The starting design is a 67-residue helical minibinder, modelled against a DUF1090 domain-containing protein from Enterobacteriaceae, where it lies across helices rich in lysine and arginine.

Starting binder: VSIRDILDDDDDDDVERKLSRFAAANPDAYEYARGVSDDGYDDDFYDALDDLLDESGGSDALRRFFA

Target: MKLSTTILTSMLILSPLEIVYAEKITTGCEAKRQNIERQLDYAQTYGNTHRVAGLQTALSKNSAYCTDAGLRAKQESDVRKKERKIEKRRQELAEARANGREDKIRNKERKLKKAQDELAEAKSIVNQ

All structures and outcomes here are computed, and none has been measured in an experiment.

Binder helix 3 rests on the target, with D28 hydrogen-bonding to target H50, E31 touching target H50 and forming a salt bridge with target R51, and Y32 lying over target G54. Elsewhere, binder D8 pairs with target K88, binder D9 with target K88 and R89, and binder D38 with target K32. Every mutation is in the binder, and each mutant is built on and compared with the current lead, initially this design.

Mutant 1 combines R34L and E55R. Binder R34, in helix 3, sits near the like charge of target R51, while binder E55, in helix 4, has no lasting target contact. The pair is predicted to diminish binding. The binder adopts a different pose, with L34 against target R51, G54 and L55, and binder R55 finds no partner. Removing a charge clash looks favorable, so these contacts do not explain the loss.

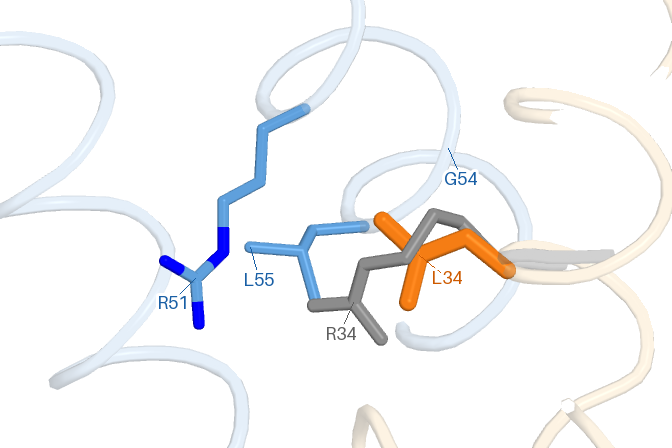
R34L by target R51, G54 and L55, with the old binder overlaid on the new pose, the old side chain gray, the new one orange and target residues blue. In every panel, a dashed line is a polar contact in that particular model; the text counts only contacts that most of the models share.

Mutant 2 takes R34L and E55R together with Y46F, which removes a hydroxyl from a helix 4 residue with no steady partner on the target. Predicted binding diminishes. Binder L34 again meets target R51, G54 and L55. As the pose shifts, binder D5, E16 and Y30 reach target K88, R51 and H50, respectively, but binder D9 loses target K88, binder D28 its hydrogen bond and binder E31 its packing against target R51. The new contacts may be a poor trade for the old.

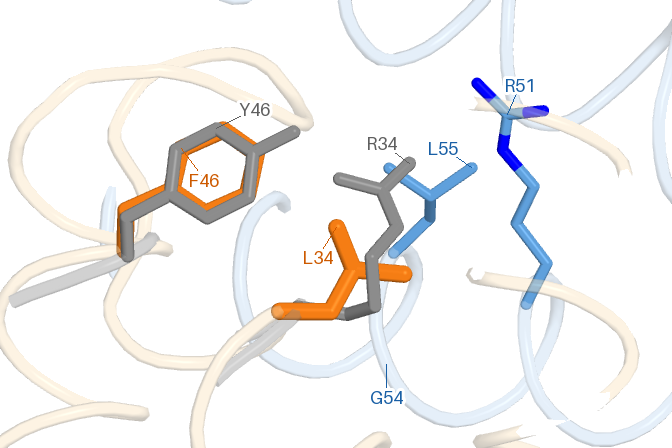
R34L and Y46F with target R51, G54 and L55, the old binder overlaid on the new pose.

Mutant 3 carries D12R and Y32R. Binder D12, in helix 2, grazes target K114, and binder Y32 covers target G54. Binding is predicted to diminish sharply, and the binder has no reliable placement. Arginines may be unwelcome on this basic surface, and a flexible, charged chain may not replace a flat ring over glycine, but the effects cannot be separated.

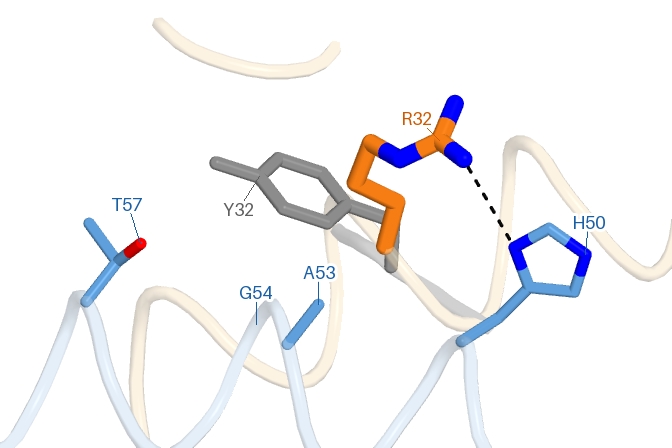
Y32R beside target H50, A53, G54 and T57.

Mutant 4 pairs D12V, at the light contact with target K114, with E31F, at the residue that touches target H50 and bridges to R51. This greatly diminishes predicted binding. No dependable pose emerges. Phenylalanine cannot form the salt bridge, a plausible cause, although the lost charge at binder position 12 may contribute.

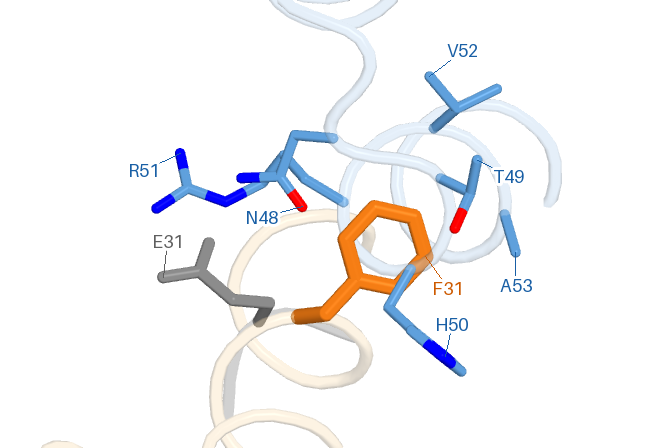
E31F near target N48, H50 and R51, with the mutant overlaid on the lead's pose.

Mutant 5 brings together E16L, R34L and D39G. Binder E16 in helix 2 and D39 in a loop have no stable contacts, and binder R34 neighbors target R51. Predicted binding is essentially unchanged, so the starting design remains the current lead. L34 leans on target R51, G39 brushes target Q39, and L16 stays free. Binder D12 and V36 gain backbone hydrogen bonds with target E118 and G54, respectively. However, binder E31 leaves target H50, and binder D38 trades its bridge to target K32 for contact with I36. Gains and losses may cancel.

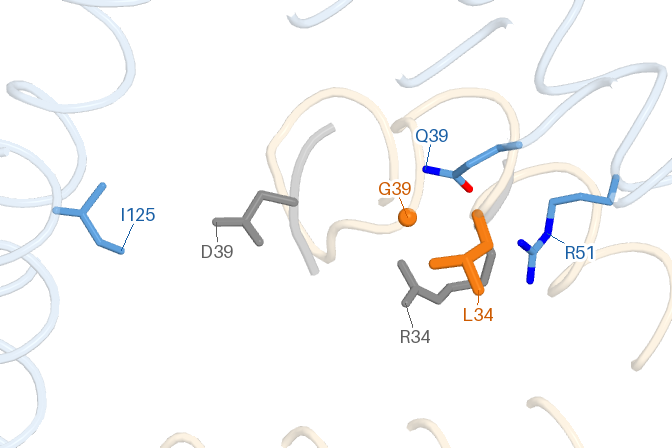
R34L and D39G with target Q39 and R51.

Mutant 6 consists of D13Q and E31I. Binder D13, in helix 2, has no regular partner, whereas binder E31 engages target H50 and R51. The mutations are expected to diminish binding severely. The pose becomes uncertain. A second hydrophobic replacement of E31, with a different companion mutation, strengthens the inference that its carboxylate matters.

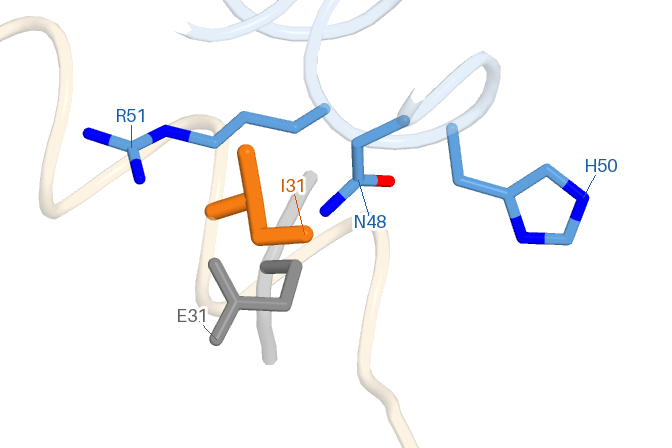
E31I beside target N48, H50 and R51.

Mutant 7 introduces D8G and D12N. Binder D8, in helix 1, forms a salt bridge with target K88, and binder D12 just reaches target K114. Modelled binding diminishes steeply, with no trustworthy pose to inspect. Both mutations remove negative charge facing lysines, and glycine may also loosen the helix.

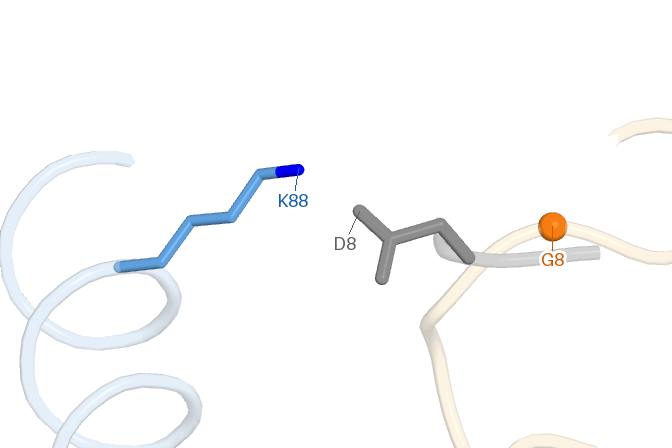
D8G and target K88, with the mutant overlaid on the lead's pose.

Mutant 8 alters helix 3 with Y32R, R34I and G35A. Binder Y32 lies on target G54, binder R34 is near target R51, and binder G35 skims target L55 and A58. The combination is predicted to diminish binding greatly. The binder cannot be placed with confidence. As in mutant 3, the ring is gone, and even a methyl group at position 35 may crowd the closely approaching helices.

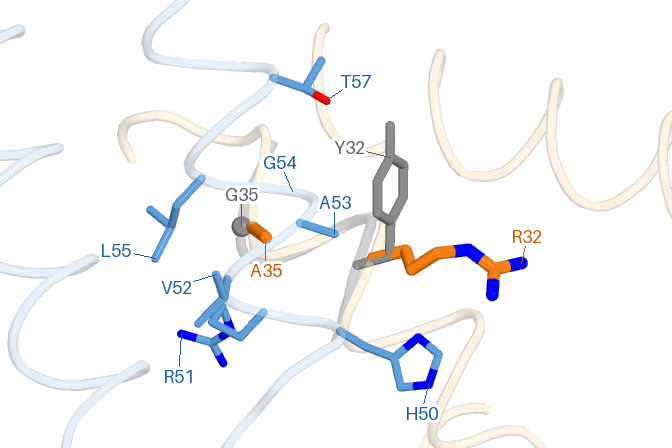
Y32R and G35A near target G54, L55 and T57, with the mutant overlaid on the lead's pose.

Mutant 9 has E31W, at the salt bridge to target R51, and G35H, at the close approach to target L55 and A58. Computed binding diminishes by a wide margin. No clear pose remains. Losing the charge pair and wedging bulky rings between the helices could each account for this.

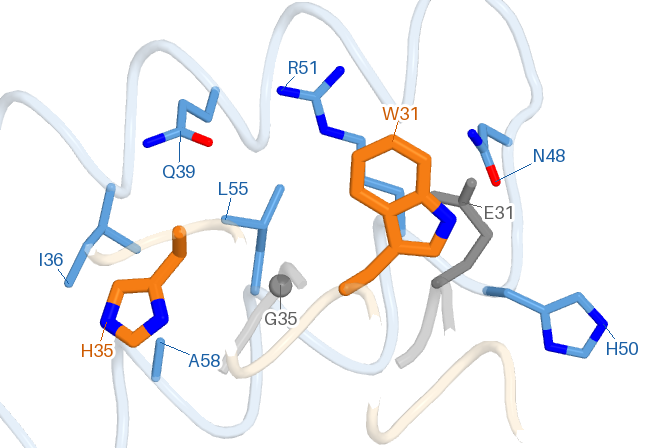
E31W and G35H with target H50, R51, L55 and A58.

Mutant 10 changes the loop after helix 3 with D38A and D39G. Binder D38 bridges to target K32, and binder D39 has no consistent contact. The pair is predicted to boost binding, and this mutant becomes the current lead. In a shifted pose, A38 makes a backbone hydrogen bond with target Q39, which G39 lightly touches. Binder D12 gains a salt bridge with target K85, and binder V36 bonds backbone to backbone with target G54. A smaller, uncharged loop may let the main chain settle closer, outweighing the lost salt bridge.

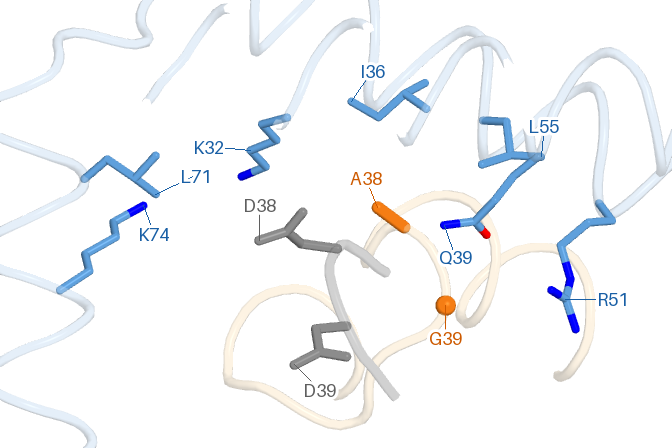
D38A and D39G with target K32, I36 and Q39.

Mutant 11 adds E16L, R34L and G40T. In the current lead, binder E16 pairs with target K114, binder R34 presses against the like-charged target R51, and binder G40, in the loop, has no steady contact. These mutations boost predicted binding, and all are carried forward. L34 keeps the packing on target R51, while L16 and T40 have no lasting partners. Binder D9 gains a salt bridge and a backbone hydrogen bond with target R89, and binder D10 a backbone hydrogen bond with target K85. Binder D12, E31 and Y32 lose contacts with target K85, H50 and T57, respectively. Leucine plausibly suits the aliphatic stem of arginine without repelling it, but mutants 1, 2 and 5 suggest that any benefit depends on the surrounding sequence and pose.

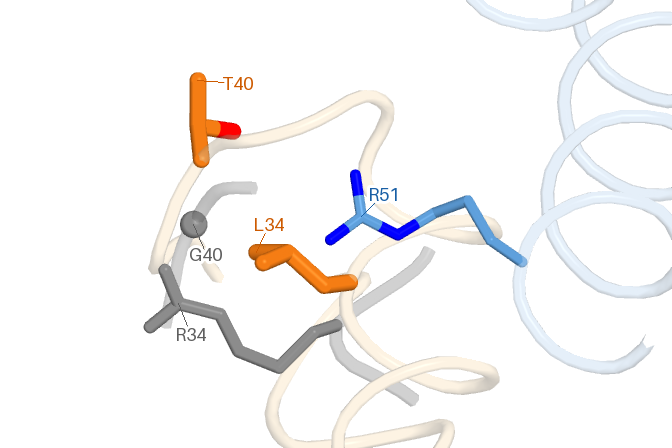
R34L and G40T with target R51.

Mutant 12 makes the changes E31K and Y32M. Binder E31 now hydrogen-bonds to target N48 and holds target R51 through packing, a backbone hydrogen bond and the salt bridge. Binder Y32 covers target A53 and G54. Binding is predicted to diminish drastically, and no convincing pose is found. Lysine probably turns the attraction to target R51 into repulsion, while methionine lacks the ring's flat face.

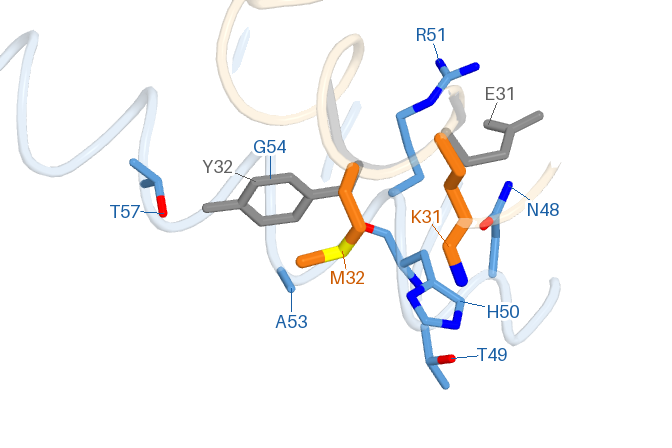
E31K and Y32M near target N48, R51, A53 and G54, with the mutant overlaid on the lead's pose.

Mutant 13 joins L34K with the reversion A38D. Binder L34 rests against target R51, and binder A38 has its backbone hydrogen bond with target Q39. Expected binding diminishes. K34 still lies against target R51, and D38 keeps the hydrogen bond and touches target I36, without regaining the bridge to target K32. Since the contacts survive, the cost may lie in placing a cation beside arginine, a carboxylate against isoleucine, or both.

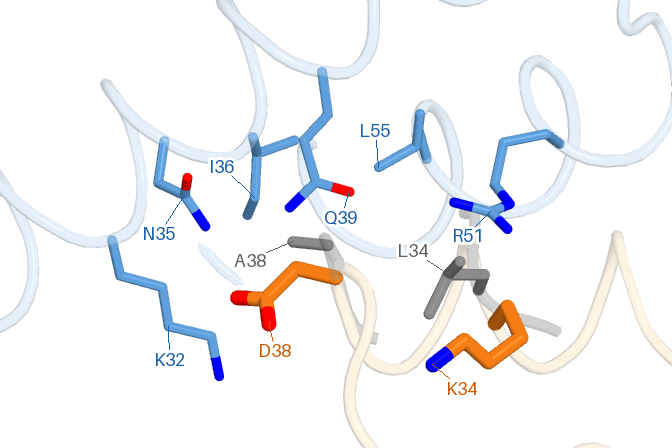
A38D and L34K with target I36, Q39 and R51.

Mutant 14 carries S20R in helix 2 and Y46F in helix 4, where neither old residue has a persistent target contact. Together they are predicted to boost binding, and both enter the current lead. Neither new side chain engages the target steadily, so the contacts offer no explanation. An effect on the binder's own fold is possible.

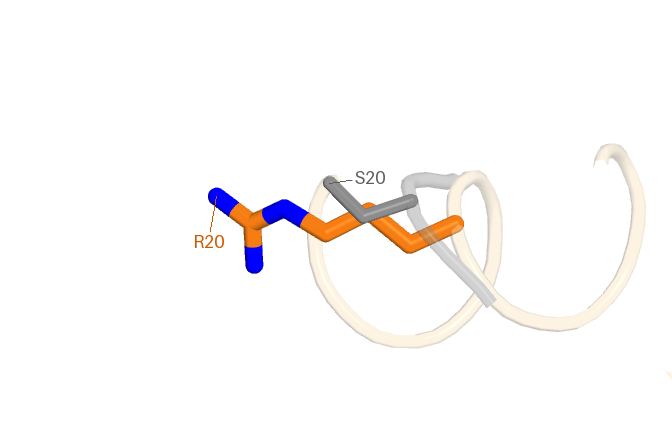
S20R, with no target residue near enough to draw.

Mutant 15 combines D9Y, E31L and Y32D. Binder D9, in a loop, bridges to target K88 and R89, close to the like-charged target E92. Binder E31 engages target N48, H50 and R51, and binder Y32 lies on target A53 and G54. Predicted binding diminishes heavily, leaving the pose unresolved. Removing salt bridges at separate patches while replacing a packing ring with an acid probably undermines several anchors at once.

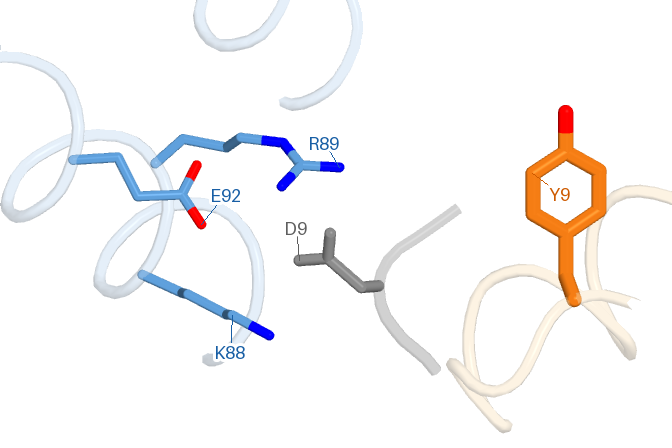
D9Y near target K88, R89 and E92, with the mutant overlaid on the lead's pose.

Mutant 16 contains D11T and G35E. Binder D11, in the same loop as D9, pairs with target K114, and binder G35 lightly touches target R51, G54, L55 and A58. The mutations are predicted to diminish binding strongly. No reliable pose results. Every replacement of G35 accompanies a large loss, consistent with a lack of room there, though none is tested alone and this mutant also gives up a salt bridge.

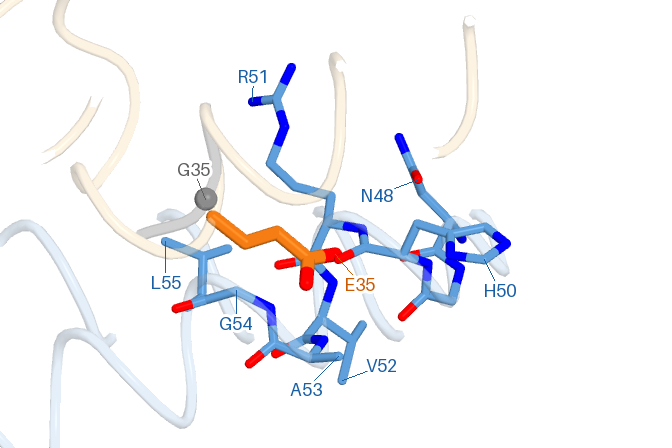
G35E near target R51, G54 and L55, with the mutant overlaid on the lead's pose.

The best design overall is mutant 14, which carries E16L, S20R, R34L, D38A, D39G, G40T and Y46F and is predicted to bind far better than the start, with a confidently modelled interface.

Final binder: VSIRDILDDDDDDDVLRKLRRFAAANPDAYEYALGVSAGTYDDDFFDALDDLLDESGGSDALRRFFA

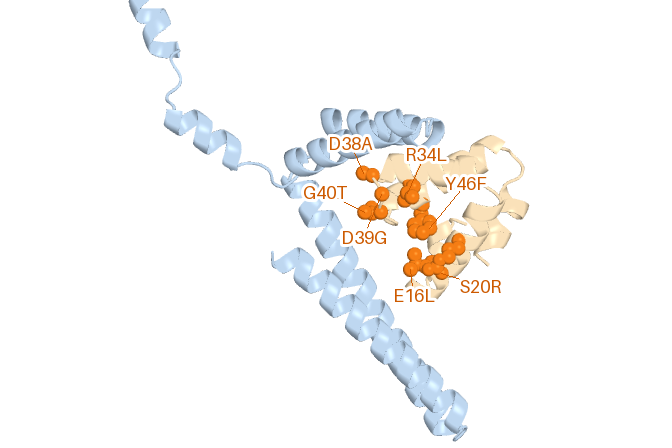
The final complex, with the target pale blue, the binder pale orange and side chains that differ from the start as orange spheres.

The predictions favor a binder that meets this target's basic residues with acids and fits a helix closely around target G54. In the acidic stretch, binder D9 pairs with target K88 and R89, binder D11 and D13 with target K114, and binder D12 with target K82. In helix 4, binder D43 pairs with target K81 and binder D44 with target K61 and K74, although no mutant tests those acids.

On binder helix 3, the favored pattern is D28 against target H50, a glutamate at 31 for target R51, an aromatic ring at 32 over target A53 and G54, glycine at 35, and V36 bonded through its backbone to target G54. Small, uncharged residues at binder 38 and 39 suit the approach to target Q39, and with that loop in place, leucine at binder 34 appears preferable to a positive side chain. Because the mutations always come in groups, each preference is an inference. The predictions argue against stripping the paired acids from the acidic stretch, making binder position 31 hydrophobic or basic, removing the ring at 32, or adding a side chain at 35.